# Editing a minibinder against nucleoid-associated protein F4048_01025

The target is nucleoid-associated protein F4048_01025 from Gammaproteobacteria.

Target sequence: MKKINDLGDFLGQAQQMQAHMQQLQSEITKTEVVGESGAGLVRLTMNGAHEVLKVSVDPSLMNPEESEILEELIAAAANDAARRVEAAHQKKMSEMAGGLGGLGGLARKLSG

Starting binder: SDEKEEMLEIAKKIAKVLNKMMDQLREIESDSGFKDSDVIEEMLEEFEEAVDDVEEFYEKVKNQ

A model of the two together, with the target as the first chain:
């Protein structure tokens, strides 16, 4: 009787974690960040799947004399956005891992 | 016994859920372009150990 209750509790915890993980799966690629360069002259929006959704360029860069600088700032904004995506991913996964607390210990007690 | 069969069924469900979560983690890694995540690797290792423990429990109960 007591072992069955422990198994039922374990199943319930695992199912709850599966549901949380399914939610994370649906959210992680949709998270959007904004990468910046040139003190905000170029801003680039990227999602968690590393898709570039938008590039915003300050009008001061929209002329032929600034073309090389613009190109450099776009590359820098993209790299900044990619770093921000990785930071966001790490944060979300660390929060999920923190929720795993007792699963490993509970499984070991059952096997012991 | 009815209790033995019930424990075996619950243990099978637990293993199934754990394996599903491992598959989901691998999909998250693939879909996100996530590279060399220590956190995902640690979670996968913990899930694998939990599956092994549950399967060991299943065999012990089955052989009683």
């Amino acid at each position: 009787m007591k072992k069955i209750n422990d198994l039922g509790d374990f199943l319930g915890q695992a199912q709850q974690m599966q549901a949380h993980m399914q939610q994370l799966q649906s959210e992680i690629t949709k998270t959007e960040v904004v990468g910046e360069s040139g003190a905000g002259l170029v801003r680039l929006t990227m999602n968690g799947a590393h898709e570039v959704l938008k590039v915003s360029v300050d009008p001061s860069l929209m002329n032929p004399e600034e073309s090389e600088i613009l190109e450099e700032l776009i590359a820098a904004a993209a790299n900044d956005a990619a770093r921000r995506v990785e930071a966001a991913h790490q944060k979300k996964m660390s929060e999920m891992a923190g929720g795993l607390g007792g699963l490993g210990g509970l499984a070991r007690k059952l096997s012991g | 016994s009815d209790e033995k069969e019930e424990m075996l069924e619950i243990a099978k469900k637990i293993a199934k859920v754990l394996n599903k979560m491992m598959d989901q983690l691998r999909e998250i890694e693939s879909d996100s372009g996530f590279k060399d995540s220590d956190v995902i690797e640690e979670m996968l290792e913990e899930f694998e150990e939990a599956v092994d423990d549950v399967e060991e429990f299943y065999e012990k109960v089955k052989n009683q």

All structures here are computed, and every verdict on binding is a prediction drawn from them rather than a measurement.

## 1. Positions 27 and 47

Binder E27, in helix 1, hydrogen-bonds to target Q25, while F47, in helix 2, rests against target M17, M21 and L100. What happens with E to M at position 27 and F to W at position 47?

Prediction: The mutant ranks worse, so the starting design remains the incumbent, the best so far. M27 only grazes target Q25, and W47 trades target L100 for L103. The lost hydrogen bond or the larger ring could be responsible.

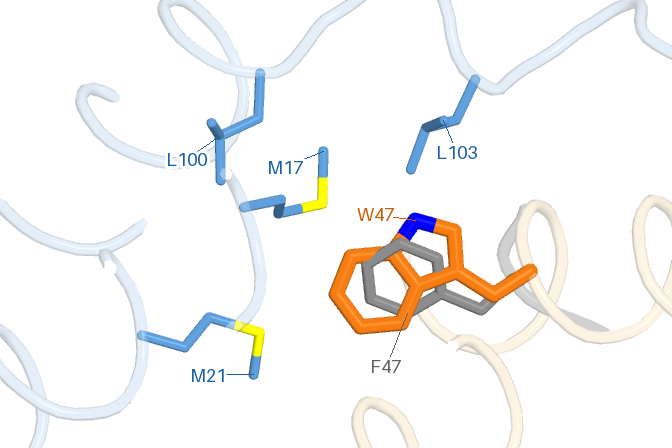
F to W at position 47 near target M17, M21, L100 and L103, with the old side chain gray, the new one orange and target residues blue. The close-ups each come from a single predicted structure, whose polar contacts are dashed; the text goes by what most predictions agree on, which may be fewer bonds.

## 2. Positions 14 and 54

Binder I14 touches target L7, F10 and L11, and binder V54 also meets F10. Does this hydrophobic patch suit I to L at position 14 and V to Y at position 54?

Prediction: This is a poorer predicted binder. L14 loses target L7. Y54 leaves target F10 for L7, L103 and A107, hydrogen-bonding to the L103 backbone. Binder F34, M43 and F47 each lose a partner, so the tyrosine may disturb packing farther away.

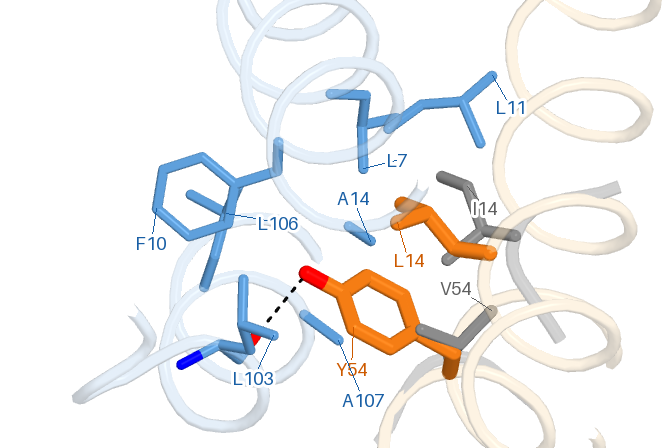
I to L at position 14 and V to Y at position 54, with target L7, F10, L11, L103 and A107.

## 3. Positions 7 and 56

Binder M7 lies against target I4 and L7, and E56 just brushes target S111. What follows from M to V at position 7 and E to Q at position 56?

Prediction: The ranking is about level, and the incumbent stays. Both residues keep their partners. A shorter hydrophobic side chain seems sufficient at 7, and the charge at 56 appears dispensable.

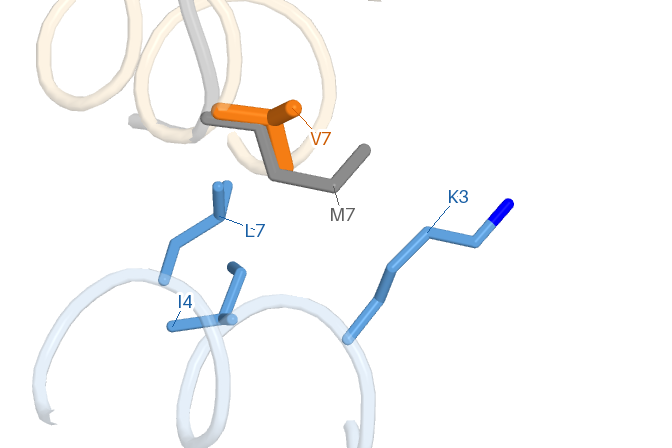
M to V at position 7, with target K3, I4 and L7.

## 4. Positions 17, 24 and 27

Along helix 1, V17 meets target A14, Q15 and Q18, Q24 touches target M21, and E27 bonds to target Q25. How do V to L at position 17, Q to F at position 24 and E to N at position 27 fare?

Prediction: The mutant ranks about the same and is set aside. L17 keeps its partners and F24 adds target Q25, but N27 loses contact and binder I28 slips off target L24 and Q25. Gains and losses may cancel.

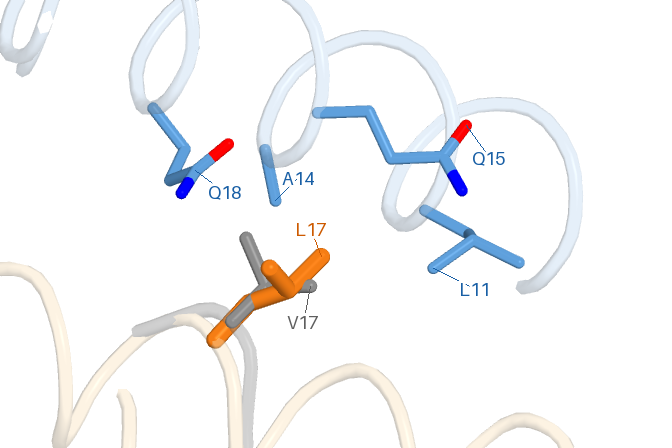
V to L at position 17, with target A14, Q15 and Q18.

## 5. Positions 3, 14 and 34

Binder E3 touches target I4, I14 sits against target L7, F10 and L11, and the loop residue F34 lies on target H89, Q90 and M93. What comes of E to L at position 3, I to W at position 14 and F to S at position 34?

Prediction: The mutant ranks far worse, and its placement on the target is too uncertain to read contacts from. Tryptophan may crowd the hydrophobic patch, and serine gives up the loop's aromatic surface, but the edits cannot be separated.

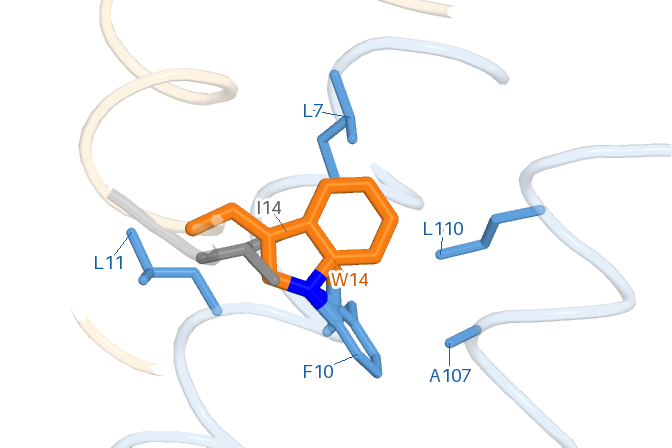
I to W at position 14, with target L7, F10 and L11.

## 6. Positions 17 and 53

Binder V17 faces target A14, Q15 and Q18, while D53, in helix 2, contacts target A107 and R108. What is the effect of V to W at position 17 and D to S at position 53?

Prediction: This is a far poorer predicted binder. W17 abandons target A14 and Q15, touching L11 and Q18, and binder I10 loses target L11. S53 retains only target A107. Since leucine was tolerated at 17, tryptophan may exceed the available room, though the serine could contribute.

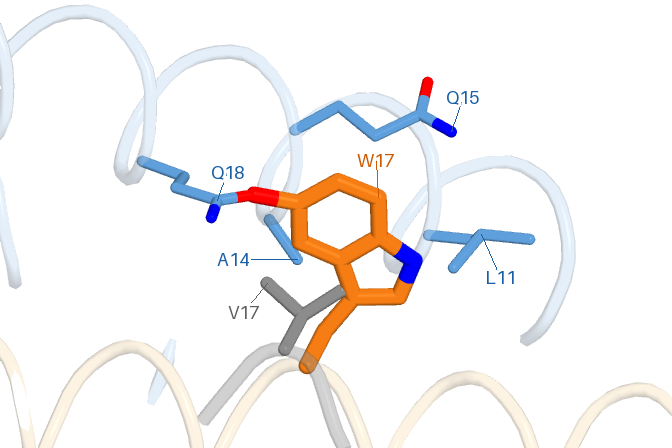
V to W at position 17, with target L11, A14, Q15 and Q18.

## 7. Positions 24 and 53

Two polar binder residues sit by nonpolar ones: Q24 on target M21, and D53 on target A107 as well as the charged R108. What about Q to I at position 24 and D to I at position 53?

Prediction: The pair is predicted to stabilize the complex, and the mutant becomes the incumbent. I24 spans target M21, Q22 and Q25, while I53 touches only target A107. Isoleucine probably covers these surfaces at a lower cost in shed water, although neither edit can be credited alone.

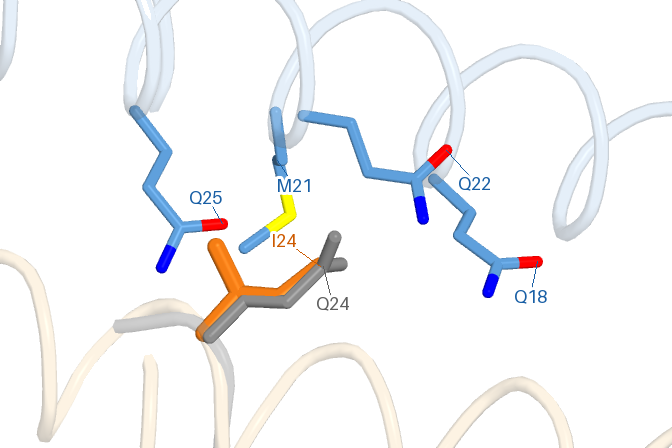
Q to I at position 24, with target M21, Q22 and Q25.

## 8. Positions 49 and 53

In the incumbent, E49 has no lasting target contact, and I53 touches target A107. Do E to V at position 49 and I to V at position 53 make a difference?

Prediction: The ranking hardly moves, and the incumbent stands. V49 also finds no partner, and V53 still reaches target A107. Either branched hydrophobic residue seems able to cover that small alanine.

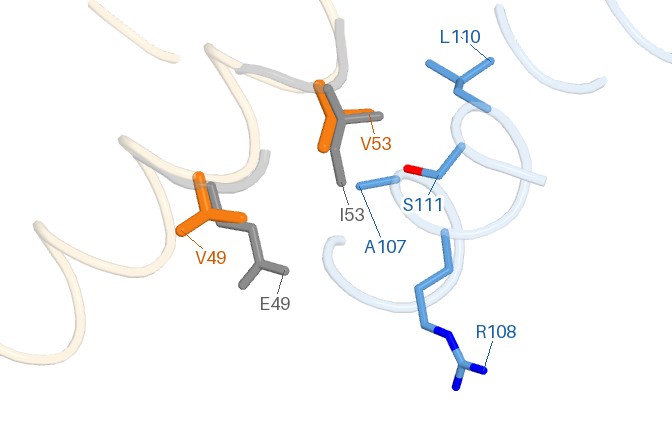
I to V at position 53 and E to V at position 49, with target A107 and R108.

## 9. Positions 18 and 28

Binder L18 only skims target F10, whereas binder I28 nestles against target L24, Q25 and I28. How does the complex respond to L to R at position 18 and I to D at position 28?

Prediction: The edits are predicted to destabilize it greatly, and the binder adopts a different pose. R18 now touches target L100, and D28 has no stable partner. Charges are costly to bury, so either edit could disrupt the hydrophobic packing within the binder or against the target.

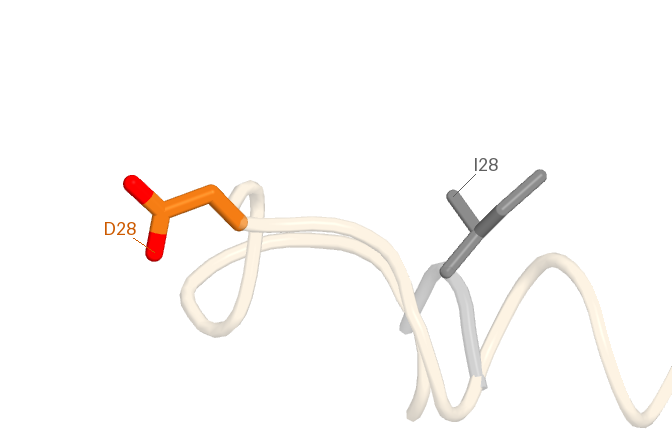
I to D at position 28, with the old binder overlaid on the mutant's pose and no target residue near enough to draw.

## 10. Positions 6, 10 and 57

Binder E6 touches target I4, I10 meets target L7 and L11, and F57 contacts target K3, L7 and L110. Where do E to F at position 6, I to P at position 10 and F to M at position 57 leave the design?

Prediction: It ranks worse. F6 keeps target I4, but P10 loses target L11 and M57 loses target K3. Proline lacks the backbone hydrogen that a helix needs, making it a plausible cause, as is the missing ring at 57.

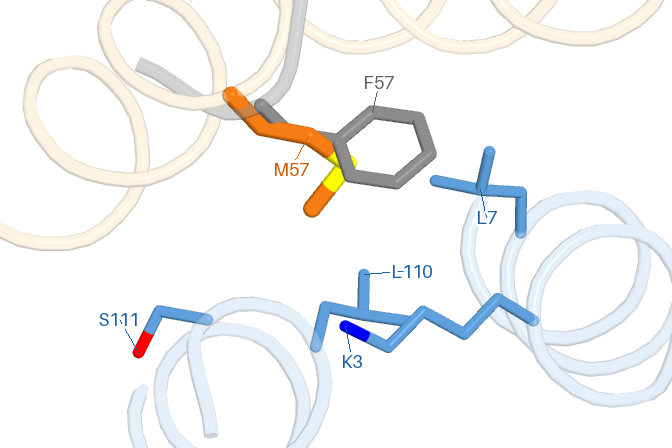
F to M at position 57, with target K3, L7 and L110.

## 11. Positions 24 and 27

Binder I24 covers target M21, Q22 and Q25, and E27 hydrogen-bonds to that same Q25. What results from I to R at position 24 and E to L at position 27?

Prediction: A poorer predicted binder results. R24 takes over the bond to target Q25 but loses Q22, and L27 makes no lasting contact. Binder I28 also loses target L24, and M43 loses target M93. The replacement bond apparently does not repay the lost packing.

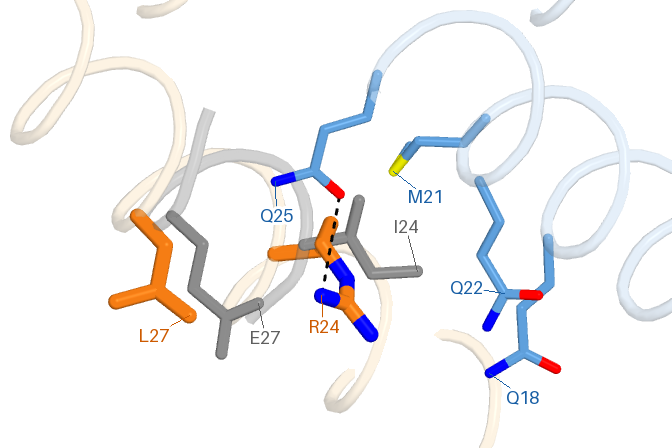
I to R at position 24 and E to L at position 27, with target M21, Q22 and Q25.

## 12. Positions 7, 24 and 53

Binder M7 contacts target I4 and L7, I24 target M21, Q22 and Q25, and I53 target A107. How do M to I at position 7, I to Y at position 24 and I to M at position 53 compare?

Prediction: Together they rank worse. I7 keeps its partners, and M53 adds target R108. Y24 hydrogen-bonds to the backbone of target M21 but leaves Q25, while binder E27 loses its bond and I28 loses target L24. The tyrosine may unsettle this end of helix 1.

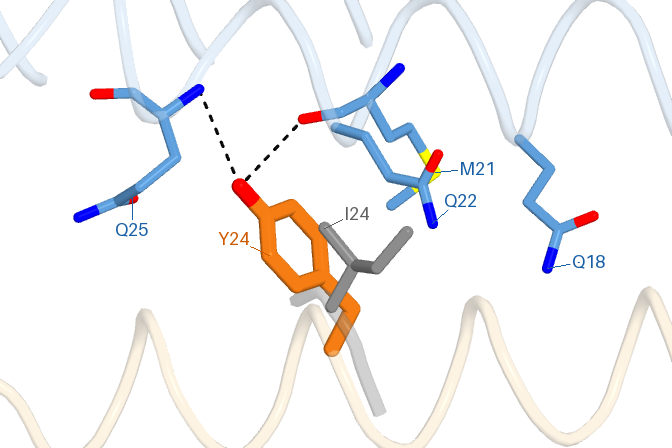
I to Y at position 24, with target M21, Q22 and Q25.

## 13. Positions 7, 49 and 57

Binder M7 sits by target I4 and L7, E49 lacks a regular partner, and F57 meets target K3, L7 and L110. What do M to K at position 7, E to D at position 49 and F to Y at position 57 bring?

Prediction: Predicted binding is essentially unchanged, so none is kept. K7 holds both partners and hydrogen-bonds to the backbone of target K2; its carbon chain probably stands in for methionine. D49 remains unpaired, and Y57 keeps target L7 and L110.

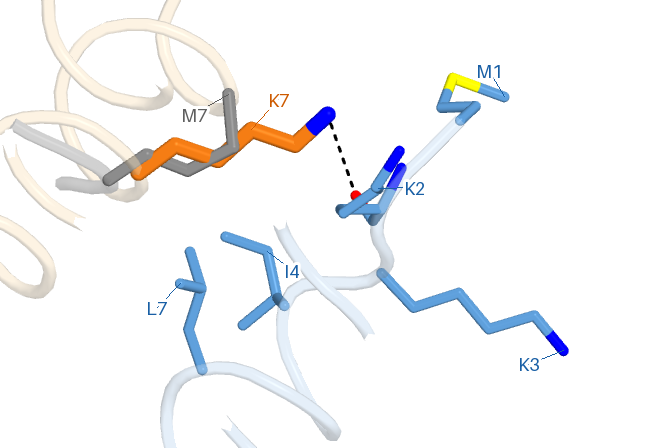
M to K at position 7, with target K2, I4 and L7.

## 14. Positions 32 and 47

At the end of helix 1, S32 lightly brushes target I28, G48, H50 and H89. Binder F47 rests on target M21 and L100. What happens with S to T at position 32 and F to M at position 47?

Prediction: This is a better predicted binder and the new incumbent. T32 settles against target I28 and H89, and its backbone hydrogen-bonds to target H50. M47 keeps only target L100. Threonine's extra methyl may fill a gap, or flexible methionine may fit more easily than a ring.

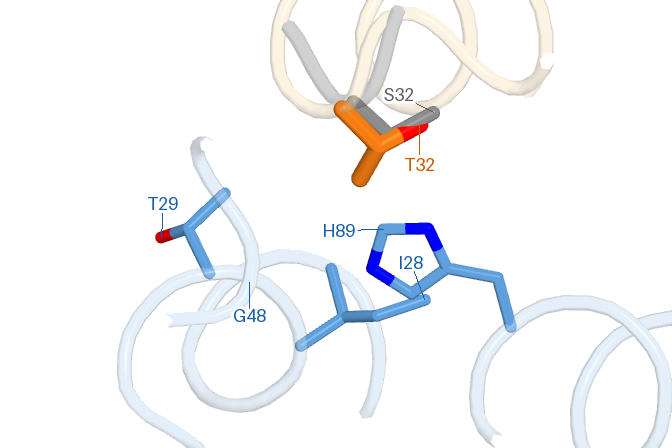
S to T at position 32, with target I28, G48 and H89.

## 15. Positions 10, 21 and 57

Binder I10 touches target L7 and L11, binder M21 meets target M17, Q18, M21 and L103, and F57 contacts target K3, L7 and L110. Do I to L at position 10, M to I at position 21 and F to Y at position 57 shift the ranking?

Prediction: It stays about even, and the incumbent remains. L10 loses target L11, I21 swaps target L103 for L100, and Y57 loses target K3. Each retains its hydrophobic bulk, which may explain the tolerance.

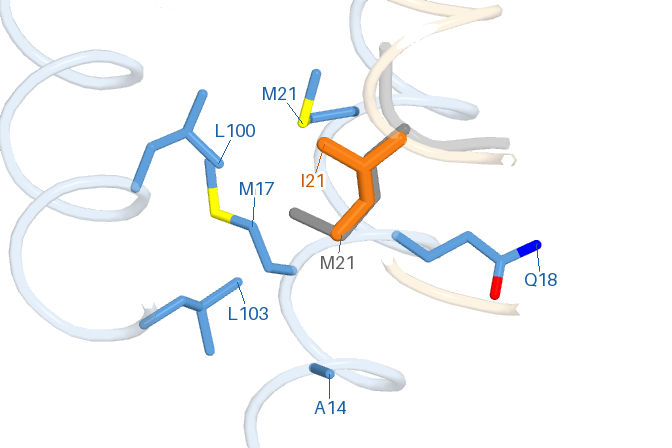
M to I at position 21, with target M17, Q18, M21, L100 and L103.

## 16. Positions 36, 43 and 57

In the binder's loop, D36 makes a backbone hydrogen bond to target E86. Binder M43 lies among target M93, M96, A97 and L100, and F57 meets target K3, L7 and L110. How do D to S at position 36, M to H at position 43 and F to L at position 57 fare?

Prediction: They are predicted to destabilize the complex. S36 loses contact, H43 loses both target methionines, and L57 keeps only target L7. Polar histidine probably suits this greasy surface poorly, though all three edits shed contacts.

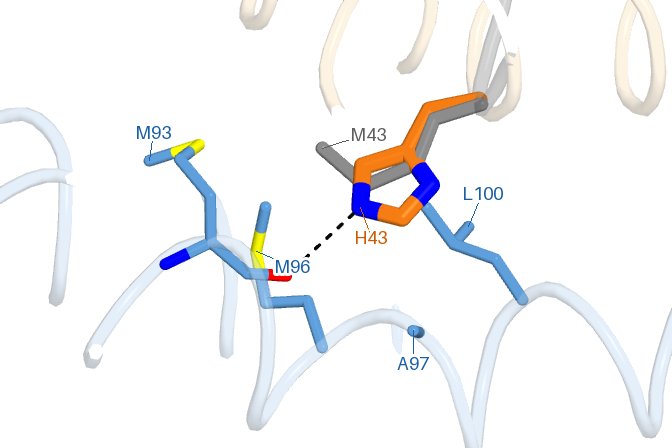
M to H at position 43, with target M93, M96, A97 and L100.

## 17. Positions 17, 40 and 42

Binder V17 touches target A14, Q15 and Q18. In helix 2, I40 meets target M93, and E42 has no consistent partner. What follows from V to T at position 17, I to V at position 40 and E to G at position 42?

Prediction: The mutant ranks better and becomes the incumbent. T17 keeps valine's partners, while V40 and G42 have no lasting contact. Binder L25 and I28 now reach target M93, and K20 reaches target Q18, though T32 loses its hydrogen bond. Threonine may suit the neighboring glutamines, and a smaller residue at 40 may let helix 1 approach M93. The contacts reveal no role for glycine.

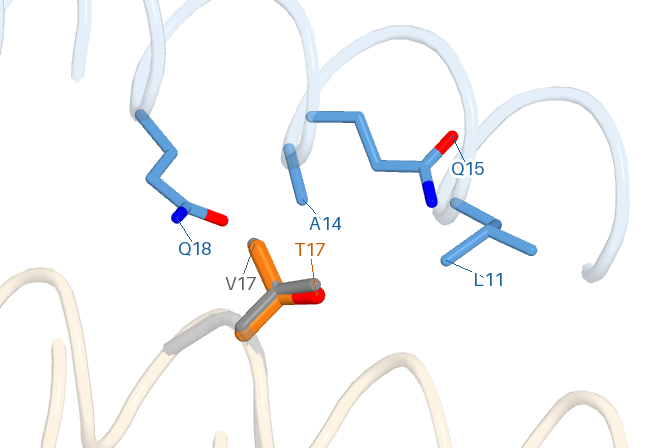
V to T at position 17, with target A14, Q15 and Q18.

## What this target wants from a binder

The best design overall combines the edits of mutants 7, 14 and 17, and ranks far better than the start.

Final binder: SDEKEEMLEIAKKIAKTLNKMMDILREIESDTGFKDSDVVEGMLEEMEEAVDIVEEFYEKVKNQ

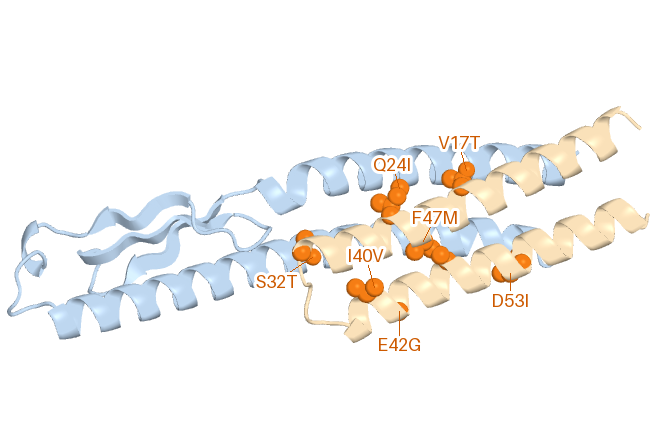
The final complex, with the target pale blue, the binder pale orange and side chains that differ from the start as orange spheres.

The predictions favor a largely hydrophobic face, though every mutant combined edits, so single-position preferences are inferences. Binder I10, I14 and V54 cover target L7, F10 and L11, and an aromatic F or Y at 57 reaches target L7 and L110. Binder positions 21, 24 and 28 favor medium-sized nonpolar side chains along target M17 to I28. Binder F34, M43 and M47 cover target H89 to L100.

Compact branched residues appear to suit several other sites: T at 17 and 32, and I or V at 53. Binder E27 supplies a hydrogen bond to target Q25, while positions 7, 49 and 56 seem more forgiving.

The predictions argue against tryptophan at 14, 17 or 47, tyrosine at 24 or 54, proline at 10, charges at 18, 24 or 28, and polar replacements at 34 or 43. They favor preserving the neighbors' packing over adding a hydrogen bond at its expense.